The target was a bacterial CBS domain-containing protein.

Target sequence: MTLVKHVLDVKGREVHVIHPSALVFDALQMMADNNVGSLVVMEGEKLVGIITERHYARQIALKGRTSSGTLVADIMSTRVACVRPDQTVEECMAIMTKRGVRHLPVLEGGGVVGLVSIGDMVNSVISDQQFVIEQLEHFIHGDR

Starting minibinder: DDDFDFFDFGDDEDDAIYLLLFLARALLRGDARRFRRAERRFRRIYGYASGYYRRLFRLLERRFAAFIAQ

Predicted complex (target, then binder):
């Protein structure tokens, strides 16, 4: 049973952060520069939201706004689904499915300690099952 | 069971990453019916998916075949 903290040990704990008063243009630039699909929105040490490429597509492109004329706070999600380091990959996938979200900030002691994505969940499942396949190949070798 | 919220036939039905999530979740739960349904949907978009997503899909298929063989 793989935990969020184990996923973070493999992928790293870097979280890309932006202020709610920043422009959406700056958020897009940061996503592009860092090759990420989401940013955690922070006011000091406080998580106040999350902004994603999906927010841009729905809130800017379809509504005729501009990324240079809109603040992160104006389109960010303020009801952010989060997880703890001691939760399971299965729990994360259930939340992502039920909430329709692609990313979950990881909170510990009220602070953001990481971020996990759908890709991180899929890779975790593949890695766990790959070990089982390799064990079966070892034990079944020469068996019909 | 509220899978329809995530995979409504609107803007998410061709989303390769969510189909990979469904495959992984179905595999982890041993839910063969849901796995095969998501597998068929991914195969319809396979040629449009990135090389990385196609590799993840093939690995998930391999894992599922091994799981079913047990």
């Amino acid at each position: 049973m793989t935990l969020v903290k184990h996923v973070l040990d493999v992928k790293g704990r870097e979280v890309h952060v932006i202020h709610p008063s920043a422009l959406v243009f700056d958020a897009l630039q940061m996503m592009a520069d860092n090759n990420v699909g989401s940013l955690v929105v922070m006011e000091g040490e406080k998580l106040v939201g999350i902004i994603t490429e999906r927010h841009y597509a729905r809130q800017i492109a379809l509504k005729g706004r501009t990324s240079s004329g809109t603040l992160v706070a104006d389109i960010m999600s303020t009801r952010v689904a989060c997880v703890r380091p001691d939760q399971t990959v299965e729990e994360c996938m259930a939340i992502m499915t039920k909430r329709g979200v692609r990313h979950l900030p990881v909170l510990e002691g009220g602070g953001v300690v990481g971020l996990v994505s759908i890709g991180d969940m899929v890779n975790s499942v593949i890695s766990d099952q790959q070990f089982v396949i390799e064990q079966l190949e070892h034990f079944i070798h020469g068996d019909r | 069971d509220d899978d329809f919220d995530f995979f409504d036939f609107g803007d998410d039905e061709d989303d390769a990453i969510y189909l990979l999530l469904f495959l992984a979740r179905a595999l982890l739960r041993g839910d063969a019916r849901r796995f095969r349904r998501a597998e068929r949907r991914f195969r319809r978009i396979y040629g449009y998916a990135s090389g990385y997503y196609r590799r993840l899909f093939r690995l998930l298929e391999r894992r599922f075949a091994a799981f079913i063989a047990q």

None of these binders was made or tested, so all structures and binding effects are predictions.

## Mutant 1: R25K

Binder R25, in helix 1, lay against target M93 and A94 and hydrogen-bonded to T97. With R25K, computed binding went down, and the starting design remained the incumbent. The model could not place the mutant reliably. Lysine kept the charge, so charge alone apparently did not satisfy this site.

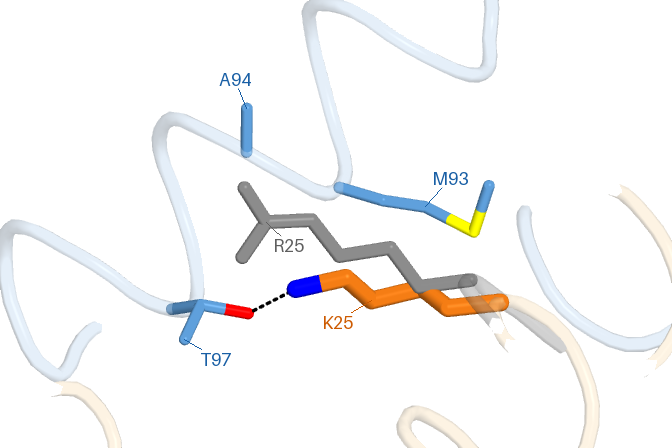
R25K beside target M93, A94 and T97, with the old side chain gray, the new one orange and target residues blue. Here and below, any dashes link polar atoms that lie close in one sampled model; the text goes by what most predictions agree on, which may be fewer bonds.

## Mutant 2: L56Q

L56Q replaced a helix 3 leucine that rested on target V122. Predicted affinity increased, making this the incumbent. In a shifted pose, Q56 hydrogen-bonded to target N123 and leaned on I126. Glutamine probably suited this spot because its methylenes can cover a nonpolar neighbor while its amide meets a polar one.

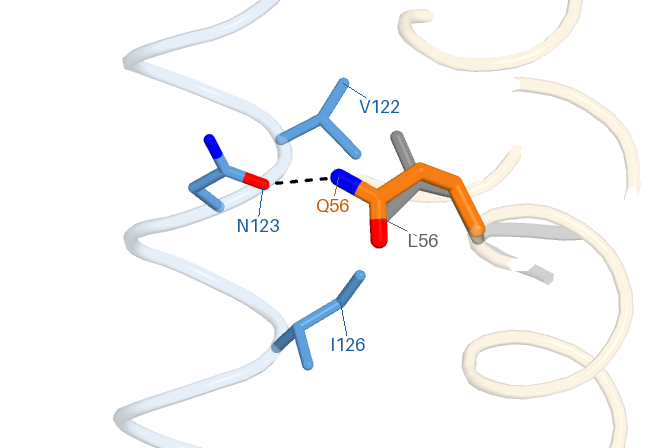
L56Q with target V122, N123 and I126.

## Mutant 3: L60V

Binder L60, one turn further along helix 3, touched target I126. L60V ranked far worse, and no dependable complex emerged. Valine is shorter and less favorable in helices, so it may have fallen short of I126 or unsettled the helix.

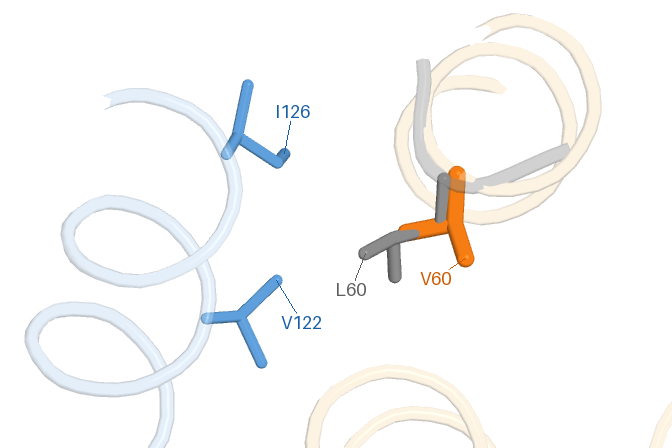
L60V with target V122 and I126.

## Mutant 4: D15I, Q56F, L59H

These substitutions replaced loop residue D15, salt-bridged to target R102; Q56, which engaged target N123 and I126; and L59, which also touched I126. Computed binding fell steeply, leaving the pose uncertain. Isoleucine cannot form the salt bridge, phenylalanine lacks the amide, and histidine is more polar than leucine, but their effects could not be separated.

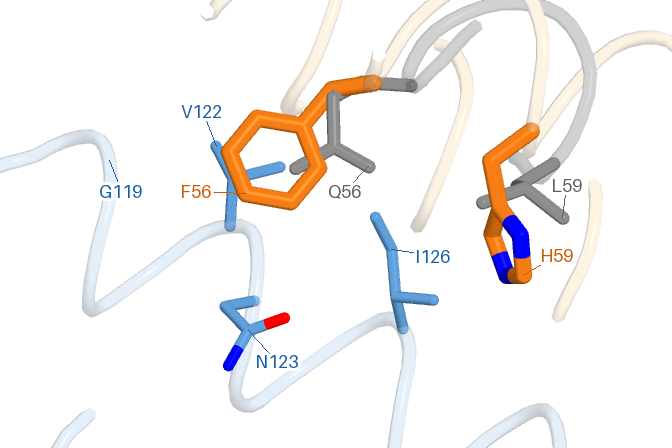
Q56F and L59H with target G119, V122, N123 and I126.

## Mutant 5: F7Y, R25Q, G47R

Binder F7, in a loop, grazed target T97 and G100. In the incumbent, R25 paired with target E90 and touched M93 and A94, while G47 in helix 2 had no consistent target contact. The mutant was more likely to bind, by the model, and all three substitutions were carried forward.

Y7 settled against target H55 and S77. Q25 touched target M93 and hydrogen-bonded to its backbone and to T97, while R47 found no lasting partner. The amide's bonds offered a plausible explanation, though no single substitution could be credited.

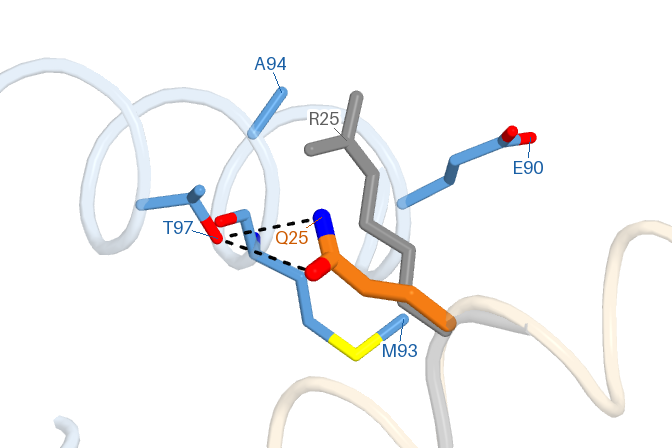
R25Q with target E90, M93, A94 and T97.

## Mutant 6: L21R

Binder L21 sat in helix 1 against target M93, M96 and I118. Predicted affinity decreased sharply with L21R, and the model found no convincing arrangement. Burying a charge among these nonpolar side chains likely cost too much lost hydration.

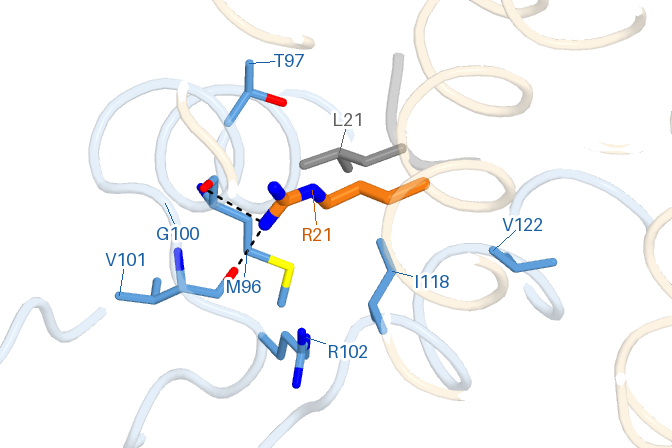
L21R with target M96, T97, G100, V101, R102, I118 and V122.

## Mutant 7: A24E

The methyl group of binder A24, also in helix 1, met target V122 and V125. A24E was much less likely to bind, by the model, and lacked a trustworthy pose. Glutamate presumably brought both excess bulk and an unpaired charge into a tight hydrophobic contact.

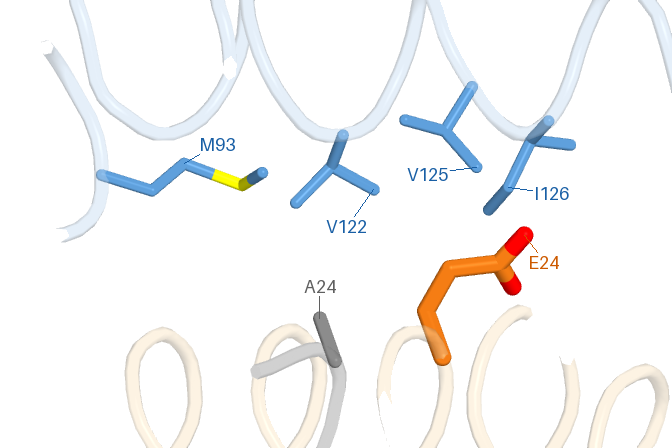
A24E with target M93, V122, V125 and I126.

## Mutant 8: F6V, Y7S, L27F

In the binder's loop, F6 brushed target G100, V101 and R102, and Y7 lay against H55 and S77. L27, in helix 1, skimmed target V125 and Q129. This mutant ranked worse. The pose moved, V6 and S7 only grazed target G100, and F27 reached V125 and V132. Losing the loop's aromatic surface may have outweighed anything F27 added.

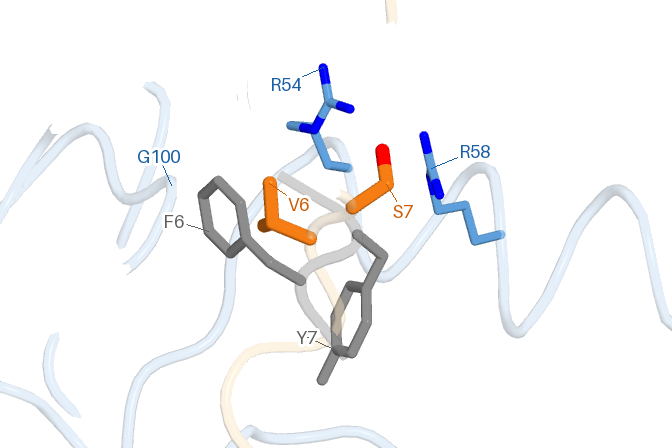
Y7S and F6V with target R54, R58 and G100, the old binder laid onto the new pose.

## Mutant 9: D15E, A24N, L60K

Binder D15 paired with target R102, A24 met V122 and V125, and L60 touched I126. Computed binding dropped far below the incumbent's, with no reliable placement. D15E preserved the charge, so the likelier causes were the polar groups introduced at 24 and 60, both already sensitive to single substitutions.

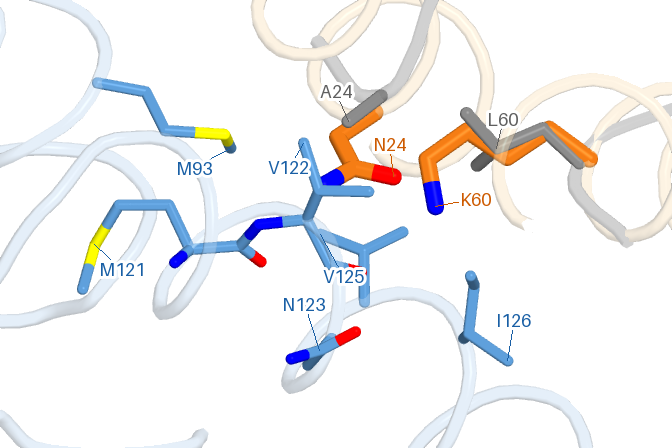
A24N and L60K with target M93, M121, V122, N123, V125 and I126, the mutant laid onto the earlier design's pose.

## Mutant 10: L27M, R29I, L59R

Binder L27 lightly touched target V125 and Q129, R29 formed a salt bridge with E90, and L59 rested on I126. Predicted affinity decreased greatly. M27 contacted target V125, R59 still reached I126, and binder F22 gained contact with target T97, but I29 scarcely met E90. The missing salt bridge or the new charge beside I126 could have been responsible.

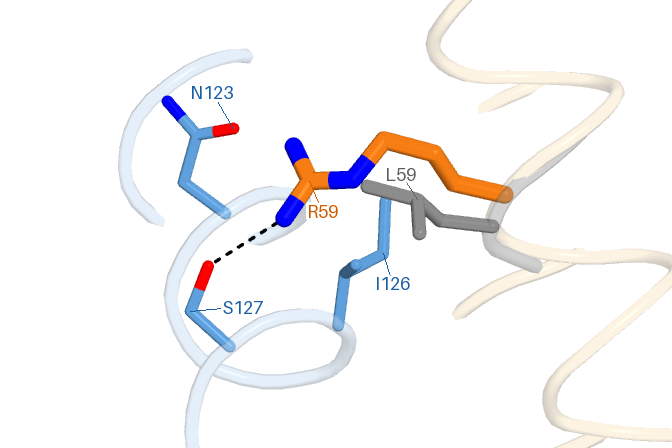
L59R with target N123, I126 and S127.

## Mutant 11: I17R

Binder I17, in helix 1, lay against target R102 and I118. I17R made binding less likely, by the model. R17 kept both contacts but brought its positive charge close to R102, suggesting repulsion. As the pose shifted, binder D15 lost its bridge to R102 and Q25 its bond to target T97. New bridges from binder D14 to target R54 and R102 evidently did not compensate.

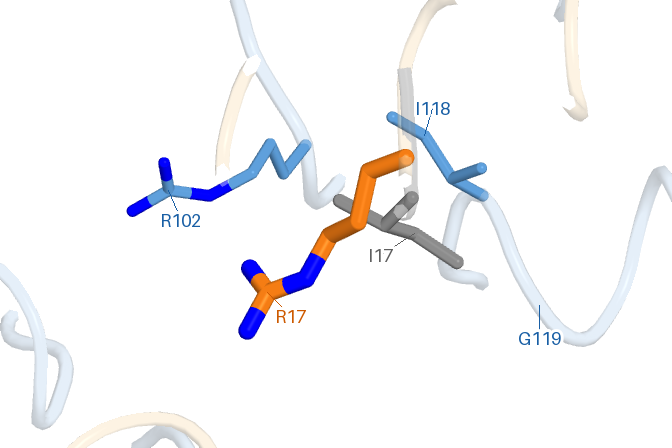
I17R with target R102, I118 and G119.

## Mutant 12: F6V, Y7N, R63Y

Binder F6 skimmed target G100 through R102, and Y7 touched H55 and S77. R63, in helix 3, lay along target Q129 and Q130, hydrogen-bonding to Q130 and the I126 backbone. The mutant ranked far worse.

In the altered pose, V6 and N7 disengaged, and Y63 touched target I126, Q129 and I133 without arginine's hydrogen bonds. Binder R62 gained a bridge to target E137, but A24 left V122. Several losses probably added up.

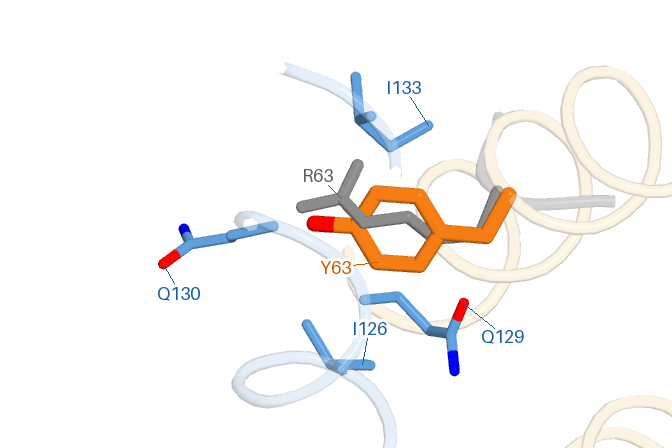
R63Y with target I126, Q129, Q130 and I133.

## Mutant 13: D11Q

In the incumbent, loop residue D11 made only glancing contact with target R58. D11Q left computed binding essentially unchanged and was not kept. The pose shifted and Q11 had no persistent partner, suggesting that this charge had contributed little.

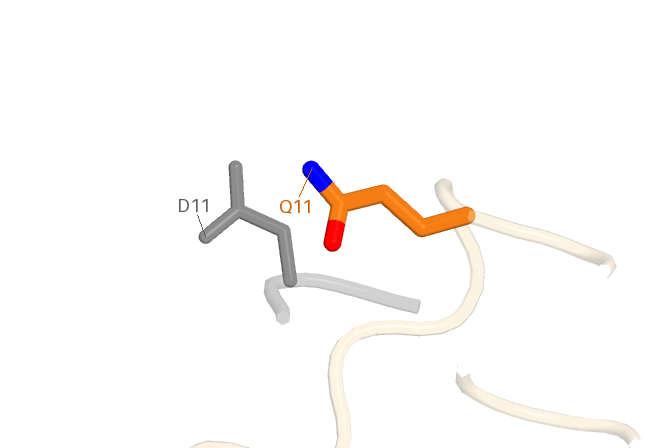
D11Q, with the old binder laid onto the new pose and no target residue close enough to draw.

## Mutant 14: F6D, G10D, Q25M

Binder F6 and G10 had marginal contacts, with target G100 through R102 and with R58 respectively. Q25 hydrogen-bonded to target T97 and the M93 backbone. Predicted affinity stayed about level, and the incumbent stood.

D6 was free of the target, D10 brushed R54, and M25 touched M93 without the amide's bonds. Meanwhile, binder Y18 gained a bond to the target M96 backbone, and F22 met T97. The bonds from Q25 thus seemed dispensable here, perhaps offset by these gains.

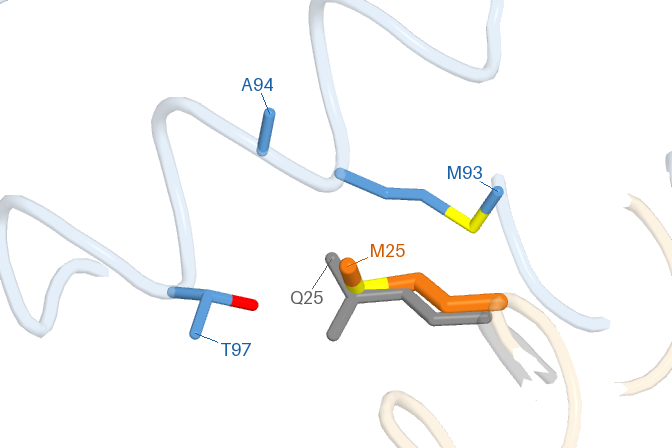
Q25M with target M93, A94 and T97.

## Mutant 15: I17E

Binder I17 still lay against target R102 and I118. With I17E, computed binding went up, and the mutant became the incumbent. E17 formed a salt bridge with R102 while staying against I118. The pose adjusted, with binder Y18 exchanging a backbone bond to target G100 for one to M96, and Q56 reaching target V122. Since arginine here had lowered predicted affinity, charge complementarity with R102 was the likely explanation.

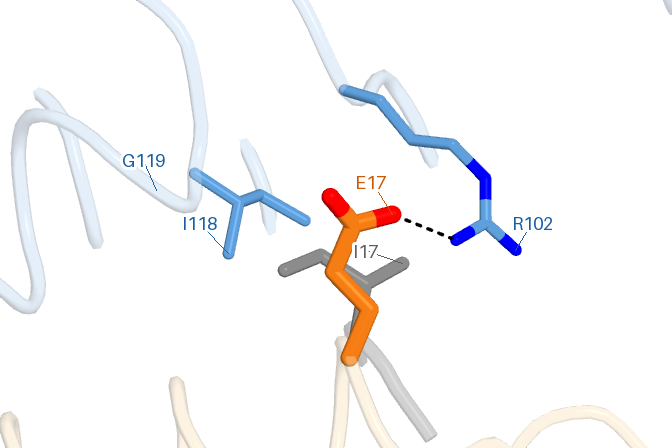
I17E with target R102, I118 and G119.

## Mutant 16: L60F

L60F put an aromatic ring in place of the leucine touching target I126. Predicted affinity decreased. F60 contacted target V122 and I126, and binder Y18, L21 and F22 met T97. However, binder A24 lost V122, and R63 lost its bond to the I126 backbone. The ring may have crowded its neighbors. With valine also disfavored, this site appeared to need leucine's size and shape.

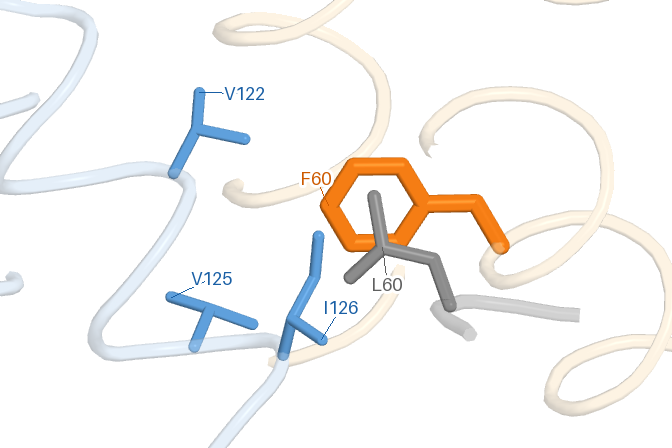
L60F with target V122, V125 and I126.

## Mutant 17: D15N, Y18H, Q70L

Binder D15 bridged to target R102, and terminal Q70 touched L136. Y18, in helix 1, hydrogen-bonded to the target M96 and V101 backbones and lay against G100, R102 and I118. The mutant was less likely to bind, by the model.

N15 disengaged in the shifted pose, and H18 kept R102 and I118 but neither backbone bond, probably lacking the reach of tyrosine's hydroxyl. L70 added target I140, and binder D14 bridged to R54 and R102, apparently without covering the losses.

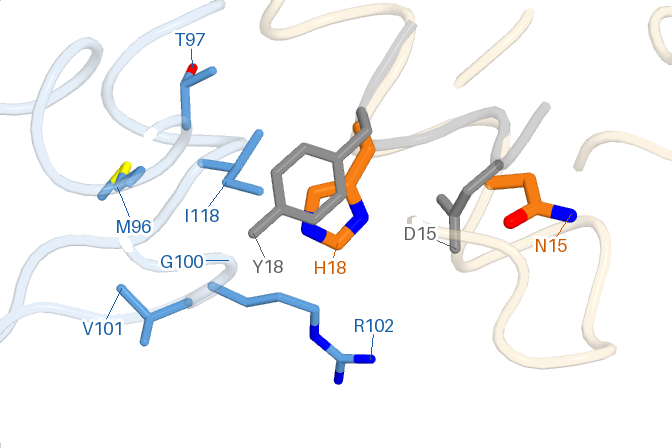
Y18H and D15N with target M96, T97, G100, V101, R102 and I118.

## Mutant 18: E17Y, L28M, R63S

Binder E17 paired with target R102 and touched I118, L28 in helix 1 met M1 and E90, and R63 touched Q129 and bonded to the I126 backbone. Computed binding went down heavily.

The pose changed. Y17 bonded to the target V101 backbone, M28 spread across V89, E90, M93 and V125, and S63 merely touched I126. Although binder D14 picked up target R102, the bridges from positions 15 and 17 disappeared, as did Y18's backbone bonds. These polar losses plausibly outweighed the wider packing.

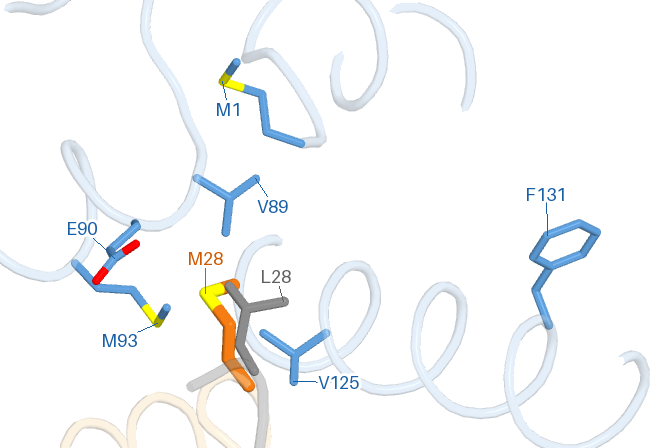
L28M with target M1, V89, E90, M93, V125 and F131.

## The resulting design

Mutant 15 was the best overall, carrying F7Y, I17E, R25Q, G47R and L56Q. It ranked far better than the start, with a confidently predicted interface.

Final sequence: DDDFDFYDFGDDEDDAEYLLLFLAQALLRGDARRFRRAERRFRRIYRYASGYYRRQFRLLERRFAAFIAQ

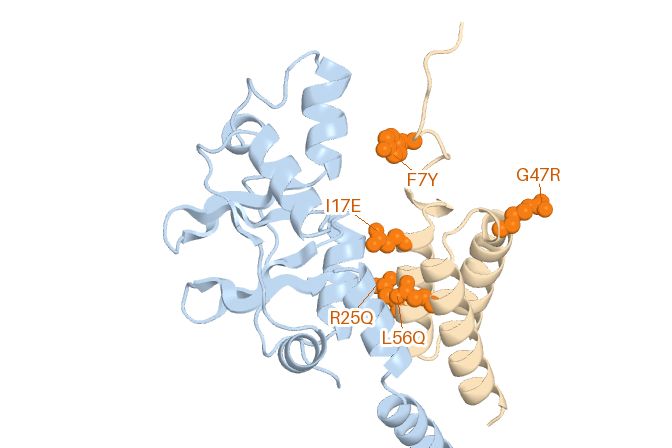
The final complex, with the target pale blue, the binder pale orange and side chains that differ from the start as orange spheres.

## What the predictions favor

Binder helices 1 and 3 carried the interface. The predictions favored a closely fitted hydrophobic center: L21 against target M93 and I118, a small A24 against V122 and V125, and L60 against I126. Around it, single substitutions supported an acidic residue at 17 facing target R102 and glutamine at 56 facing N123.

Evidence from combined substitutions was less direct. It favored keeping binder D15 near target R102, Y18 for backbone hydrogen bonds, R29 opposite E90, and L59 and R63 beside I126. Glutamine or methionine served at 25, while positions 6 and 11 seemed tolerant.

The changes to avoid were charges at 21 or 24, a positive residue at 17, lysine at 25, and a smaller or bulkier side chain at 60. Extra contacts generally did not raise predicted affinity when they came at the expense of the established ones.